# Variants of a nanobody against arsenate reductase

The target is arsenate reductase from Pseudomonadota: MTAKVYGIPNCDSVKKAIASLKNNDVEIVFHDFKKHGVPAQLLDEWIGTFGLEKVINRRGTTWRGLDESLQGKAQSPEGAKALLLEYPSIIKRPVVELNGVLTIGQTDFSKGNS

The starting nanobody, numbered sequentially along its chain, is: EVQLLESGGGEVQPGGSLRLSCAASGFTLRDYIMSWYRQAPGKQREWVSTILKYGLTRYAESVKGRFTISRDNAKNTLYLQMSSLRAEDTAVYYCAKIPDGDYVNVKNPGFMDYWGQGTLVTVKP

In silico complex, binder last:
């Protein structure tokens, strides 16, 4: 089994997710937003799958440092996409795709932990 | 109370067209991911198409280019426009509301917690 993991490698939640997947014998293909950019078509899918409220991380310093005009762009899918392409650290992470399942923000992938 | 009512099925010749409807009540359809599934005789229920939040659409490879999912938010109704129908499209068609959450698996029918009665589409050989 191979999981596609999207995020920023130094983020604690991303590190936890990768460790949890590896502990369950899942191989990882990691997509680093800083090295490879944000995949625009996948971002459309994430916004459409989870909604703007779940995709946008409003708790971090990057979001809080944006002026109100930029924050206002997050009210629509089009404006949010443009903003998240420019400021990838605002994207809720990790996003994980495994066996046709898509998750956002999940860090524990063990079957017996529920 | 969540209710989904499929309609629009019927008998059609190969190459024909049908439009299926799914009337939703008990929730606002535009707020959720909505999907169509089908179950042919003797087979498991399989995913057909999904409309995501904000209108992006996805299709199973077997129906891509022939089926179109859409919705009318004023009527709270989901549609599946089917064209170029083939004998292998014969099935009972179901719509489903996808549970909102941080975990999404639209292709697995077991992920859904509510189904309508379905509508039968028969494409003659």
């Amino acid at each position: 089994m191979t999981a596609k993991v999207y995020g920023i490698p130094n983020c604690d939640s991303v590190k936890k997710a990768i460790a949890s997947l590896k502990n369950n014998d899942v191989e990882i293909v990691f997509h680093d937003f800083k090295k490879h950019g944000v995949p625009a078509q996948l971002l459309d899918e994430w916004i459409g799958t989870f909604g703007l409220e779940k995709v946008i991380n409003r708790r971090g310093t990057t979001w809080r440092g944006l002026d109100e005009s930029l924050q206002g762009k997050a009210q629509s899918p089009e404006g949010a996409k443009a903003l998240l392409l420019e400021y990838p650290s605002i994207i809720k992470r990790p996003v994980v795709e495994l066996n046709g399942v898509l998750t956002i923000g999940q860090t524990d992938f063990s079957k017996g932990n529920s | 109370e969540v209710q989904l009512l499929e309609s629009g099925g019927g008998e059609v010749q190969p190459g024909g067209s049908l439009r299926l409807s799914c009337a939703a009540s008990g929730f606002t359809l535009r707020d959720y991911i909505m999907s169509w599934y089908r179950q042919a005789p003797g087979k498991q229920r399989e995913w057909v198409s999904t409309i995501l939040k904000y209108g992006l659409t996805r299709y199973a490879e077997s129906v891509k280019g022939r089926f179109t999912i859409s919705r009318d938010n004023a009527k709270n109704t989901l549609y599946l426009q089917m064209s170029s129908l083939r004998a292998e499209d014969t099935a009972v068609y179901y719509c489903a509301k996808i549970p909102d959450g941080d975990y999404v698996n639209v292709k697995n029918p077991g992920f859904m917690d509510y189904w309508g009665q379905g509508t039968l589409v028969t494409v003659k050989p």

All structures and changes in binding described here are computed predictions, not measurements.

## Serine in place of Gly101

What does adding a small side chain to the binder's CDR3 loop do? The variant ranks far higher than the start and becomes the running best. Serine, like glycine, only grazes target Phe50 and Lys54. The gains come in CDR2: binder Lys53 now rests against target Phe50 and hydrogen-bonds to its backbone, while binder Tyr54 bonds to the backbone of target Leu52. Serine is less flexible than glycine and may help indirectly by steadying the loops.

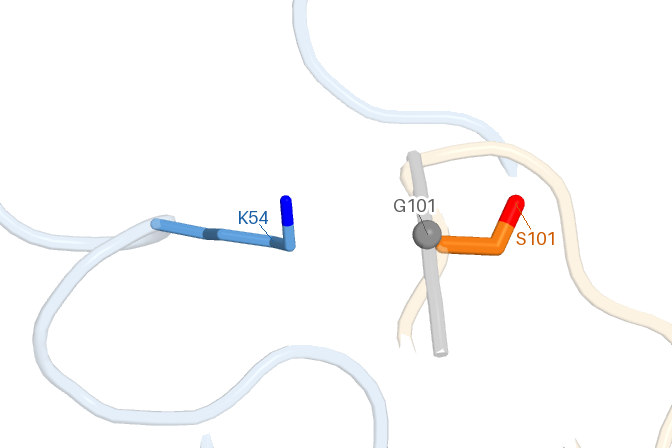
Serine in place of Gly101 near target Lys54, with the old residue gray, the new orange and the target blue. Here and below, any dashes link polar atoms that lie close in one sampled model; the text follows the consensus of the predictions, so the two can differ.

## Tryptophan in place of Tyr103

How does a larger aromatic group fare in CDR3? It ranks far lower than the running best. Binder Tyr103 lies against Val101 and Thr103 on a target strand, whereas the variant has no reliably predicted position on the target. The double ring may be too broad for this surface.

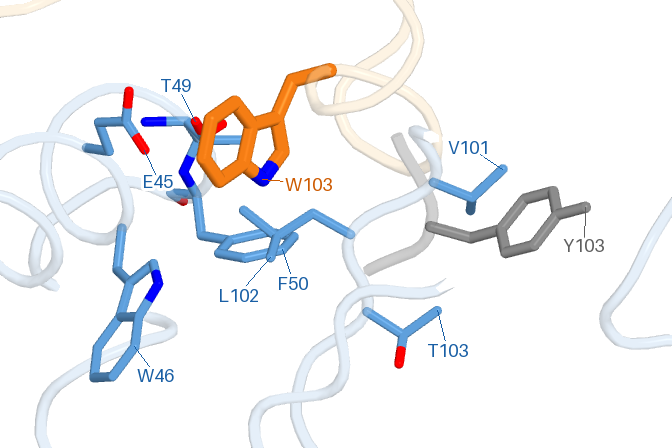
Tryptophan in place of Tyr103, overlaid on the earlier pose near target Val101 and Thr103.

## Methionine in place of Leu52

What happens when this binder leucine in CDR2 gives way to an unbranched chain? The design ranks far lower. Both residues touch Gly48 on a target helix, but over in CDR3, binder Asn105 loses its packing and hydrogen bond with target Gly100. The local contacts do not explain so large a drop.

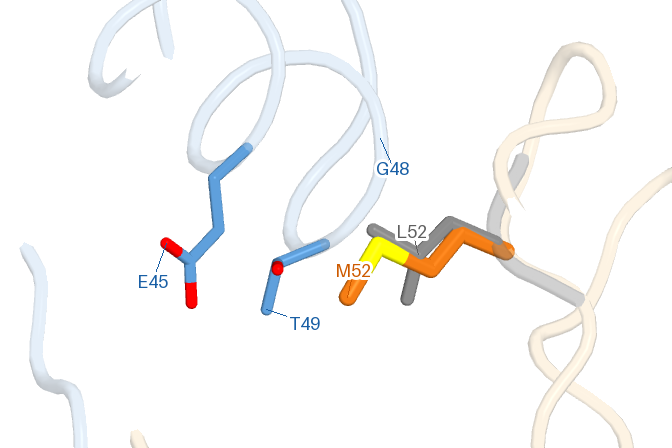
Methionine in place of binder Leu52, beside target Glu45, Gly48 and Thr49.

## Arginine in place of Lys53, isoleucine in place of Arg58 and Val104

How do these mutations across CDR2 and CDR3 compare with the running best? Together they rank far lower. Beforehand, binder Lys53 hydrogen-bonds to target Gly48 and Phe50, binder Arg58 brushes target Glu45, and binder Val104 sits against target Thr49 and Phe50. Afterward there is no dependable model of the complex, and no single mutation can be blamed.

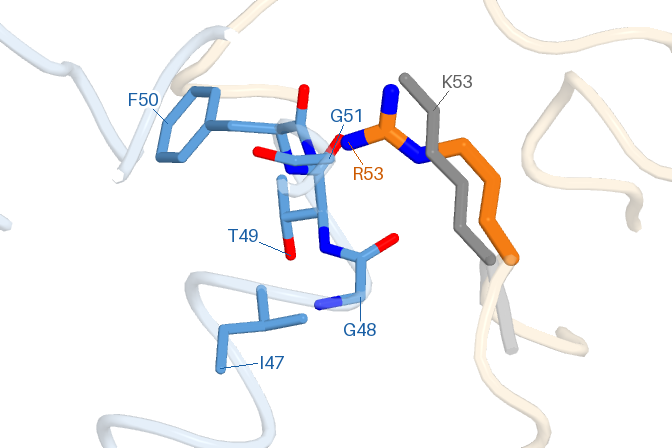
Arginine in place of Lys53, overlaid on the earlier pose near target Gly48 and Phe50.

## Tryptophan in place of Asn105

What comes of trading a small amide in CDR3 for a large ring system? This variant ranks lower. Binder Asn105 touches target Gly100 and Val101 and hydrogen-bonds to the glycine's backbone. Tryptophan keeps the Val101 contact and reaches target Ser114, but lets go of Gly100. A compact polar side chain may suit this target loop better.

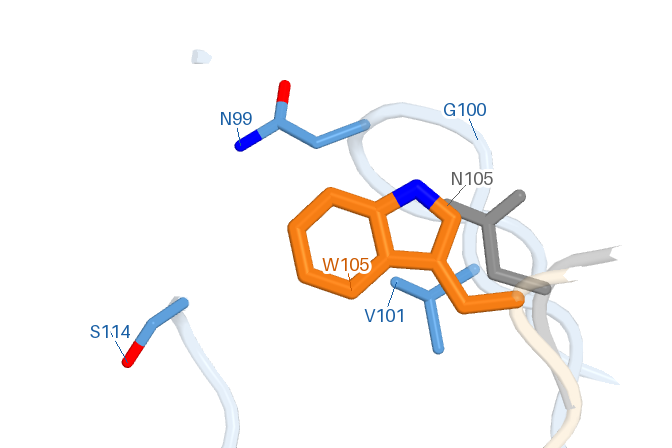
Tryptophan in place of Asn105, with target Gly100, Val101 and Ser114.

## Tyrosine in place of Ile33

Where does a design with this aromatic mutation in CDR1 rank? It falls far below the running best. Binder Ile33 leans on Thr49 of the target helix, and with tyrosine the nanobody cannot be placed with confidence. A rigid ring may fit poorly where an aliphatic chain meets the helix.

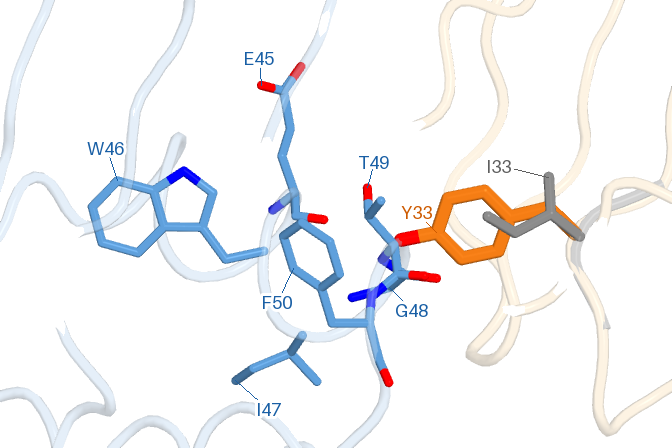
Tyrosine in place of Ile33, overlaid on the earlier pose near target Thr49.

## Glutamine in place of Val104

What does a polar side chain do at this CDR3 position? The result ranks far lower. Binder Val104 nestles against target Thr49 and Phe50 while its backbone pairs with that of target Leu102, linking helix and strand. Glutamine yields no trustworthy complex, perhaps because its longer, polar chain is ill suited to a snug, largely nonpolar spot.

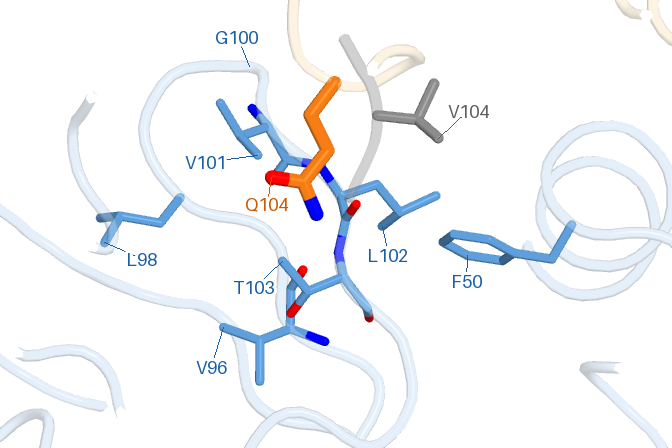
Glutamine in place of Val104, overlaid on the earlier pose near target Phe50 and Leu102.

## Histidine in place of Lys53, isoleucine in place of Tyr54, tyrosine in place of Leu56

How does this reshaped CDR2 fare? It ranks far lower. In the running best, binder Lys53 holds target Gly48 and Phe50, binder Tyr54 lies among target Ile47, Gly51, Leu52 and Pro77, and binder Leu56 meets target Asp44 and Glu45. The variant's placement is uncertain, and the effects of its mutations cannot be separated.

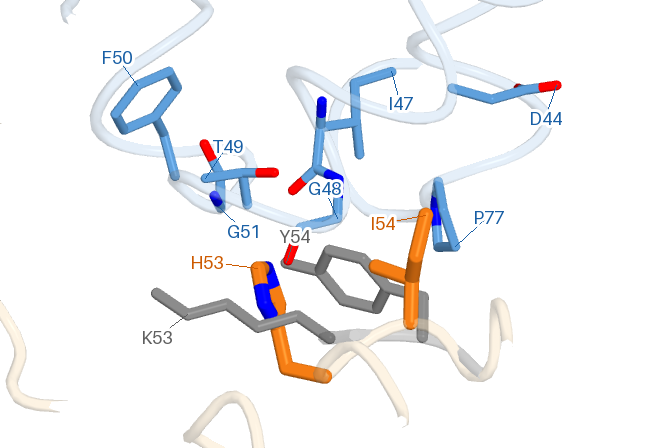
Isoleucine in place of Tyr54 and histidine in place of Lys53, overlaid on the earlier pose near target Ile47, Gly48 and Pro77.

## Asparagine in place of Lys53

What if only this CDR2 lysine changes? The variant ranks far lower. Binder Lys53 lies along target Gly48 and Phe50 and hydrogen-bonds to the backbone of each, but asparagine gives no reliable arrangement. Lysine's reach and positive charge may both matter here at the end of the target helix.

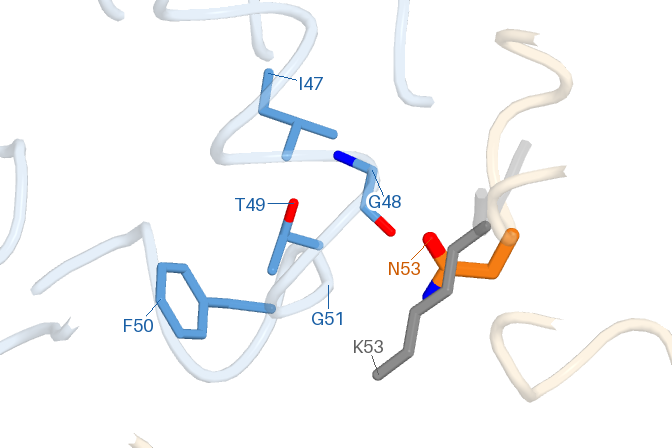
Asparagine in place of Lys53, overlaid on the earlier pose near target Gly48 and Phe50.

## Glutamate in place of Val104

How does a negative charge fare at this point in CDR3? Glutamate ranks far lower than valine. The binder's contacts with target Thr49, Phe50 and Leu102 give way to an unresolved interface. As with glutamine, length and polarity are plausible causes, and burying a charge would add a further cost.

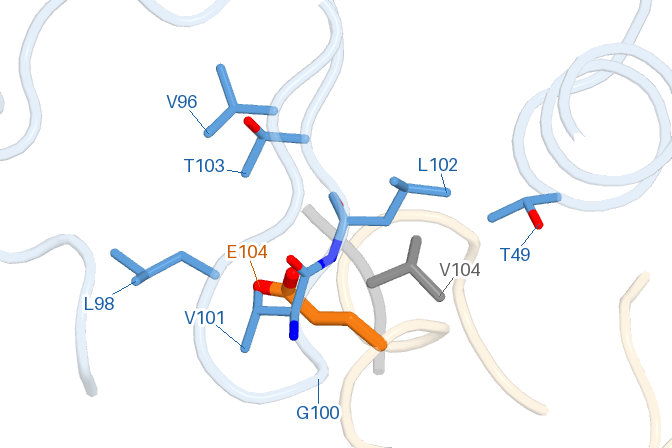
Glutamate in place of Val104, overlaid on the earlier pose near target Thr49 and Leu102.

## Proline in place of Leu52, arginine in place of Lys53, isoleucine in place of Tyr54

What follows from changing three consecutive binder residues in CDR2? The combination ranks far lower. The original residues cover the target around Ile47, Gly48 and Phe50, and their replacements produce no convincing fit. Proline could distort the loop and isoleucine lacks tyrosine's hydroxyl, but neither effect is tested alone.

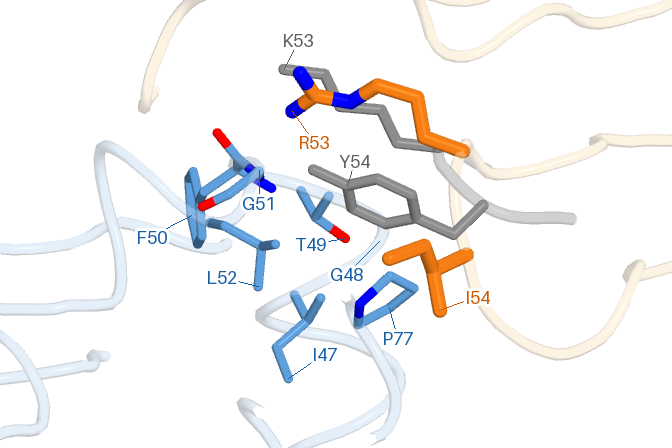
Arginine in place of Lys53 and isoleucine in place of Tyr54, overlaid on the earlier pose near target Gly48, Phe50 and Pro77.

## Valine in place of Asn105

How does a small hydrophobic residue compare with this CDR3 amide? Valine ranks lower. It still touches target Val101 but loses asparagine's packing and hydrogen bond with target Gly100. Tryptophan loses the same contacts, which suggests that staying against this target loop matters and that bulk is not the only issue.

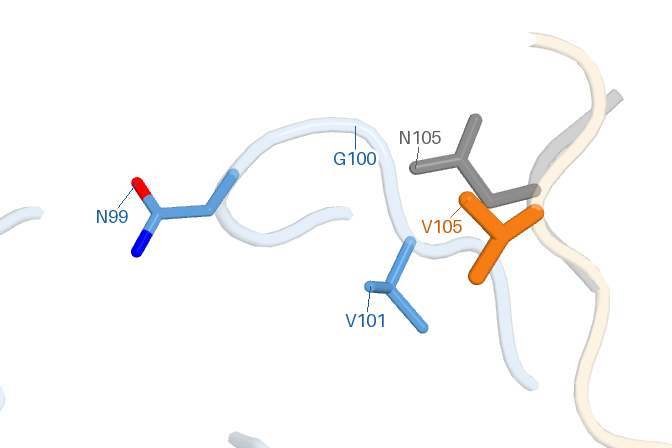
Valine in place of Asn105, with target Asn99, Gly100 and Val101.

## Arginine in place of Asp102

What does reversing this CDR3 charge do? The design ranks far lower. Binder Asp102 forms a salt bridge with target Lys54 and both packs and pairs backbones with target Ile104. Arginine keeps only the backbone bond. Binder Asp100 takes over the bridge, yet binder Val104 leaves target Phe50 and binder Asn105 loses its bond to target Gly100. A long, positive side chain near the lysine probably unsettles the loop.

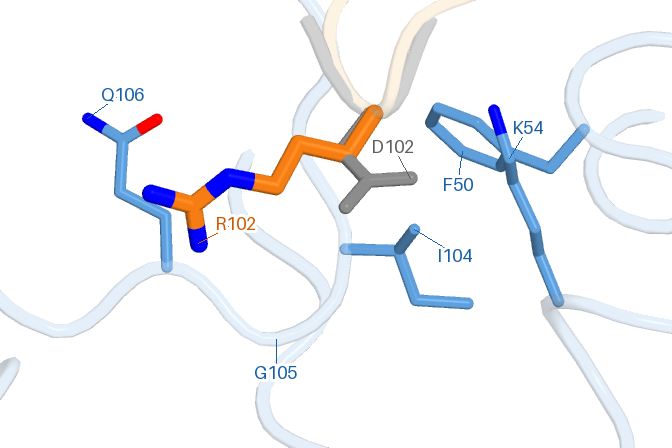
Arginine in place of Asp102, with target Phe50, Lys54 and Ile104.

## Histidine in place of Ile33

How does a smaller, polar ring fare in CDR1? This variant ranks far lower. Where binder Ile33 rests on target Thr49, histidine leaves no dependable interface to inspect. Taken with tyrosine, this suggests that the position prefers an aliphatic side chain.

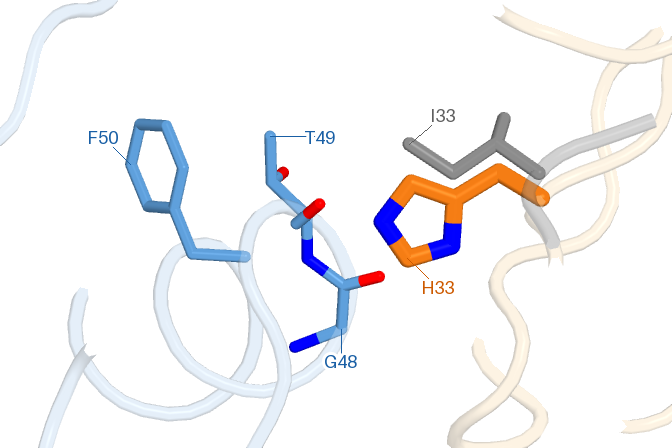
Histidine in place of Ile33, overlaid on the earlier pose near target Gly48, Thr49 and Phe50.

## Isoleucine in place of Leu52, phenylalanine in place of Leu56, proline in place of Arg58

Where does this set of CDR2 mutations land? It ranks far lower than the running best. Binder Leu52 originally touches target Gly48, binder Leu56 meets target Asp44 and Glu45, and binder Arg58 skims that same glutamate. The variant has no well-defined placement, so its contacts cannot show which mutation is responsible.

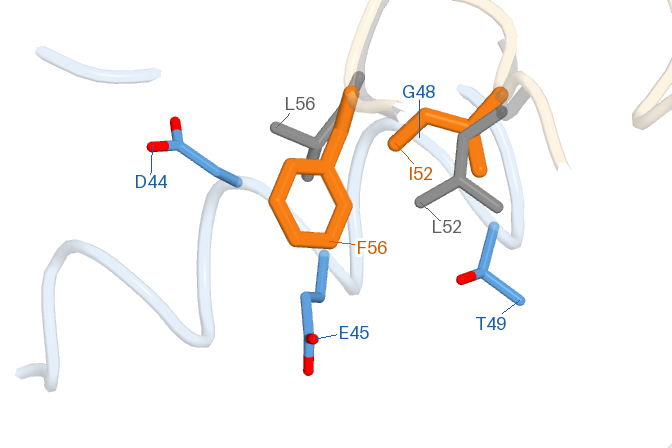
Phenylalanine in place of Leu56 and isoleucine in place of binder Leu52, overlaid on the earlier pose near target Asp44, Glu45 and Gly48.

## Valine in place of Leu52, phenylalanine in place of Tyr54, glutamate in place of Ser101

What if two CDR2 side chains shrink while CDR3 gains a charge? The variant ranks far lower, and its complex is uncertain. Valine shortens the residue facing target Gly48, phenylalanine lacks the hydroxyl that bonds to the backbone of target Leu52, and glutamate replaces a serine lightly touching target Phe50 and Lys54. Any of these could contribute.

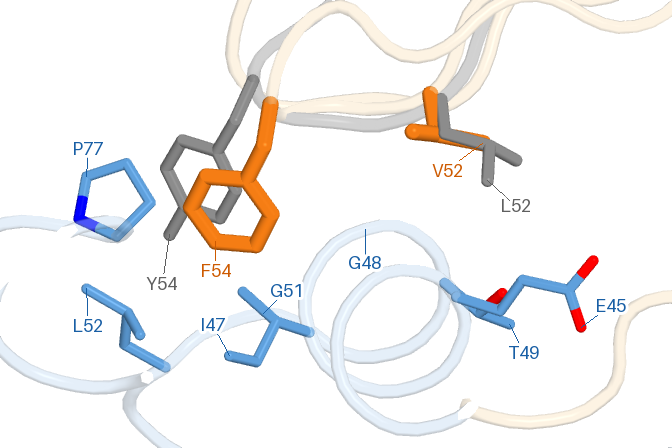
Phenylalanine in place of Tyr54 and valine in place of binder Leu52, overlaid on the earlier pose near target Gly48, Leu52 and Pro77.

## Leucine in place of Ile33, arginine in place of Tyr103, aspartate in place of Asn105

How does an aliphatic swap in CDR1 fare alongside two new charges in CDR3? The variant ranks higher and becomes the running best. Binder Leu33 keeps the contact with target Thr49, and binder Arg103 lies on target Val101 and Thr103 as tyrosine does. Binder Asp105 stays against target Gly100 and Val101 without asparagine's hydrogen bond, and binder Phe111 newly touches target Val101. That added packing may help, but no mutation can be credited individually.

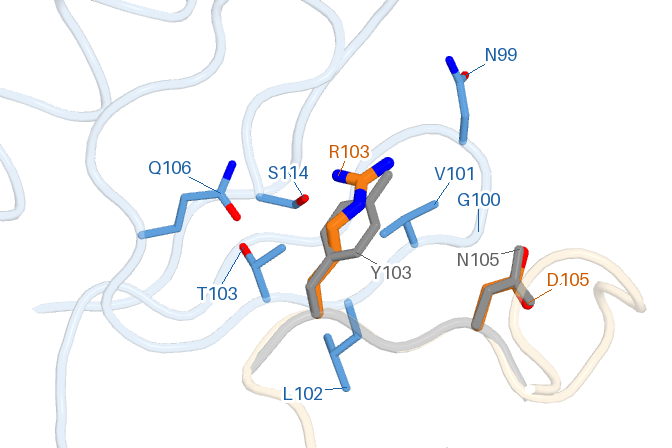
Arginine in place of Tyr103 and aspartate in place of Asn105, with target Gly100, Val101 and Thr103.

## Leucine in place of Asp102, tryptophan in place of Val104, isoleucine in place of Phe111

What do these hydrophobic replacements in CDR3 do to the new running best? The result ranks far lower, with no reliable binding geometry. The mutations remove the charge paired with target Lys54, enlarge the residue against target Thr49 and Phe50, and take away the ring touching target Val101. Their separate costs are unknown.

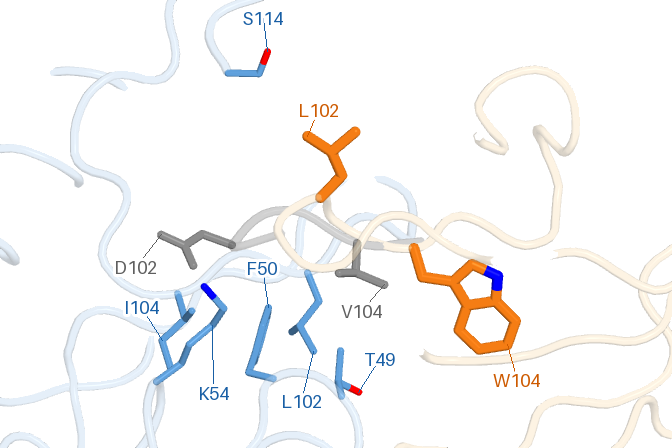
Leucine in place of Asp102 and tryptophan in place of Val104, overlaid on the earlier pose near target Thr49, Phe50 and Lys54.

## What this target wants from a binder

The best design overall carries serine in place of Gly101, leucine in place of Ile33, arginine in place of Tyr103 and aspartate in place of Asn105. It ranks far higher than the start, and its interface is predicted with confidence.

Its sequence is: EVQLLESGGGEVQPGGSLRLSCAASGFTLRDYLMSWYRQAPGKQREWVSTILKYGLTRYAESVKGRFTISRDNAKNTLYLQMSSLRAEDTAVYYCAKIPDSDRVDVKNPGFMDYWGQGTLVTVKP

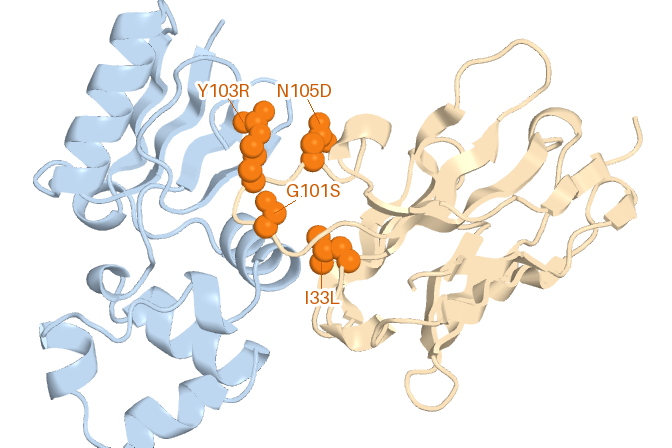
The whole final complex, with the target pale blue, the binder pale orange and side chains that differ from the start as orange spheres.

Along the target helix from Asp44 to Phe50, the predictions favor an aliphatic residue at binder position 33, leucine at 52 and lysine at 53. Binder Tyr54 and Leu56 add packing, and binder Arg58 forms a salt bridge with target Glu45, though none of these three is changed alone.

Along the target strand from Val101 to Ile104, they favor backbone pairing through binder Asp102 and Val104, with the acid facing target Lys54 and the compact valine against the helix. Serine is preferred to glycine at binder position 101, tyrosine or arginine serves at 103, and a small polar residue suits 105, with binder Phe111 packing nearby.

The predictions disfavor rings at binder position 33, methionine at 52, asparagine at 53, a positive charge at 102, tryptophan at 103, long polar chains at 104, and tryptophan or valine at 105.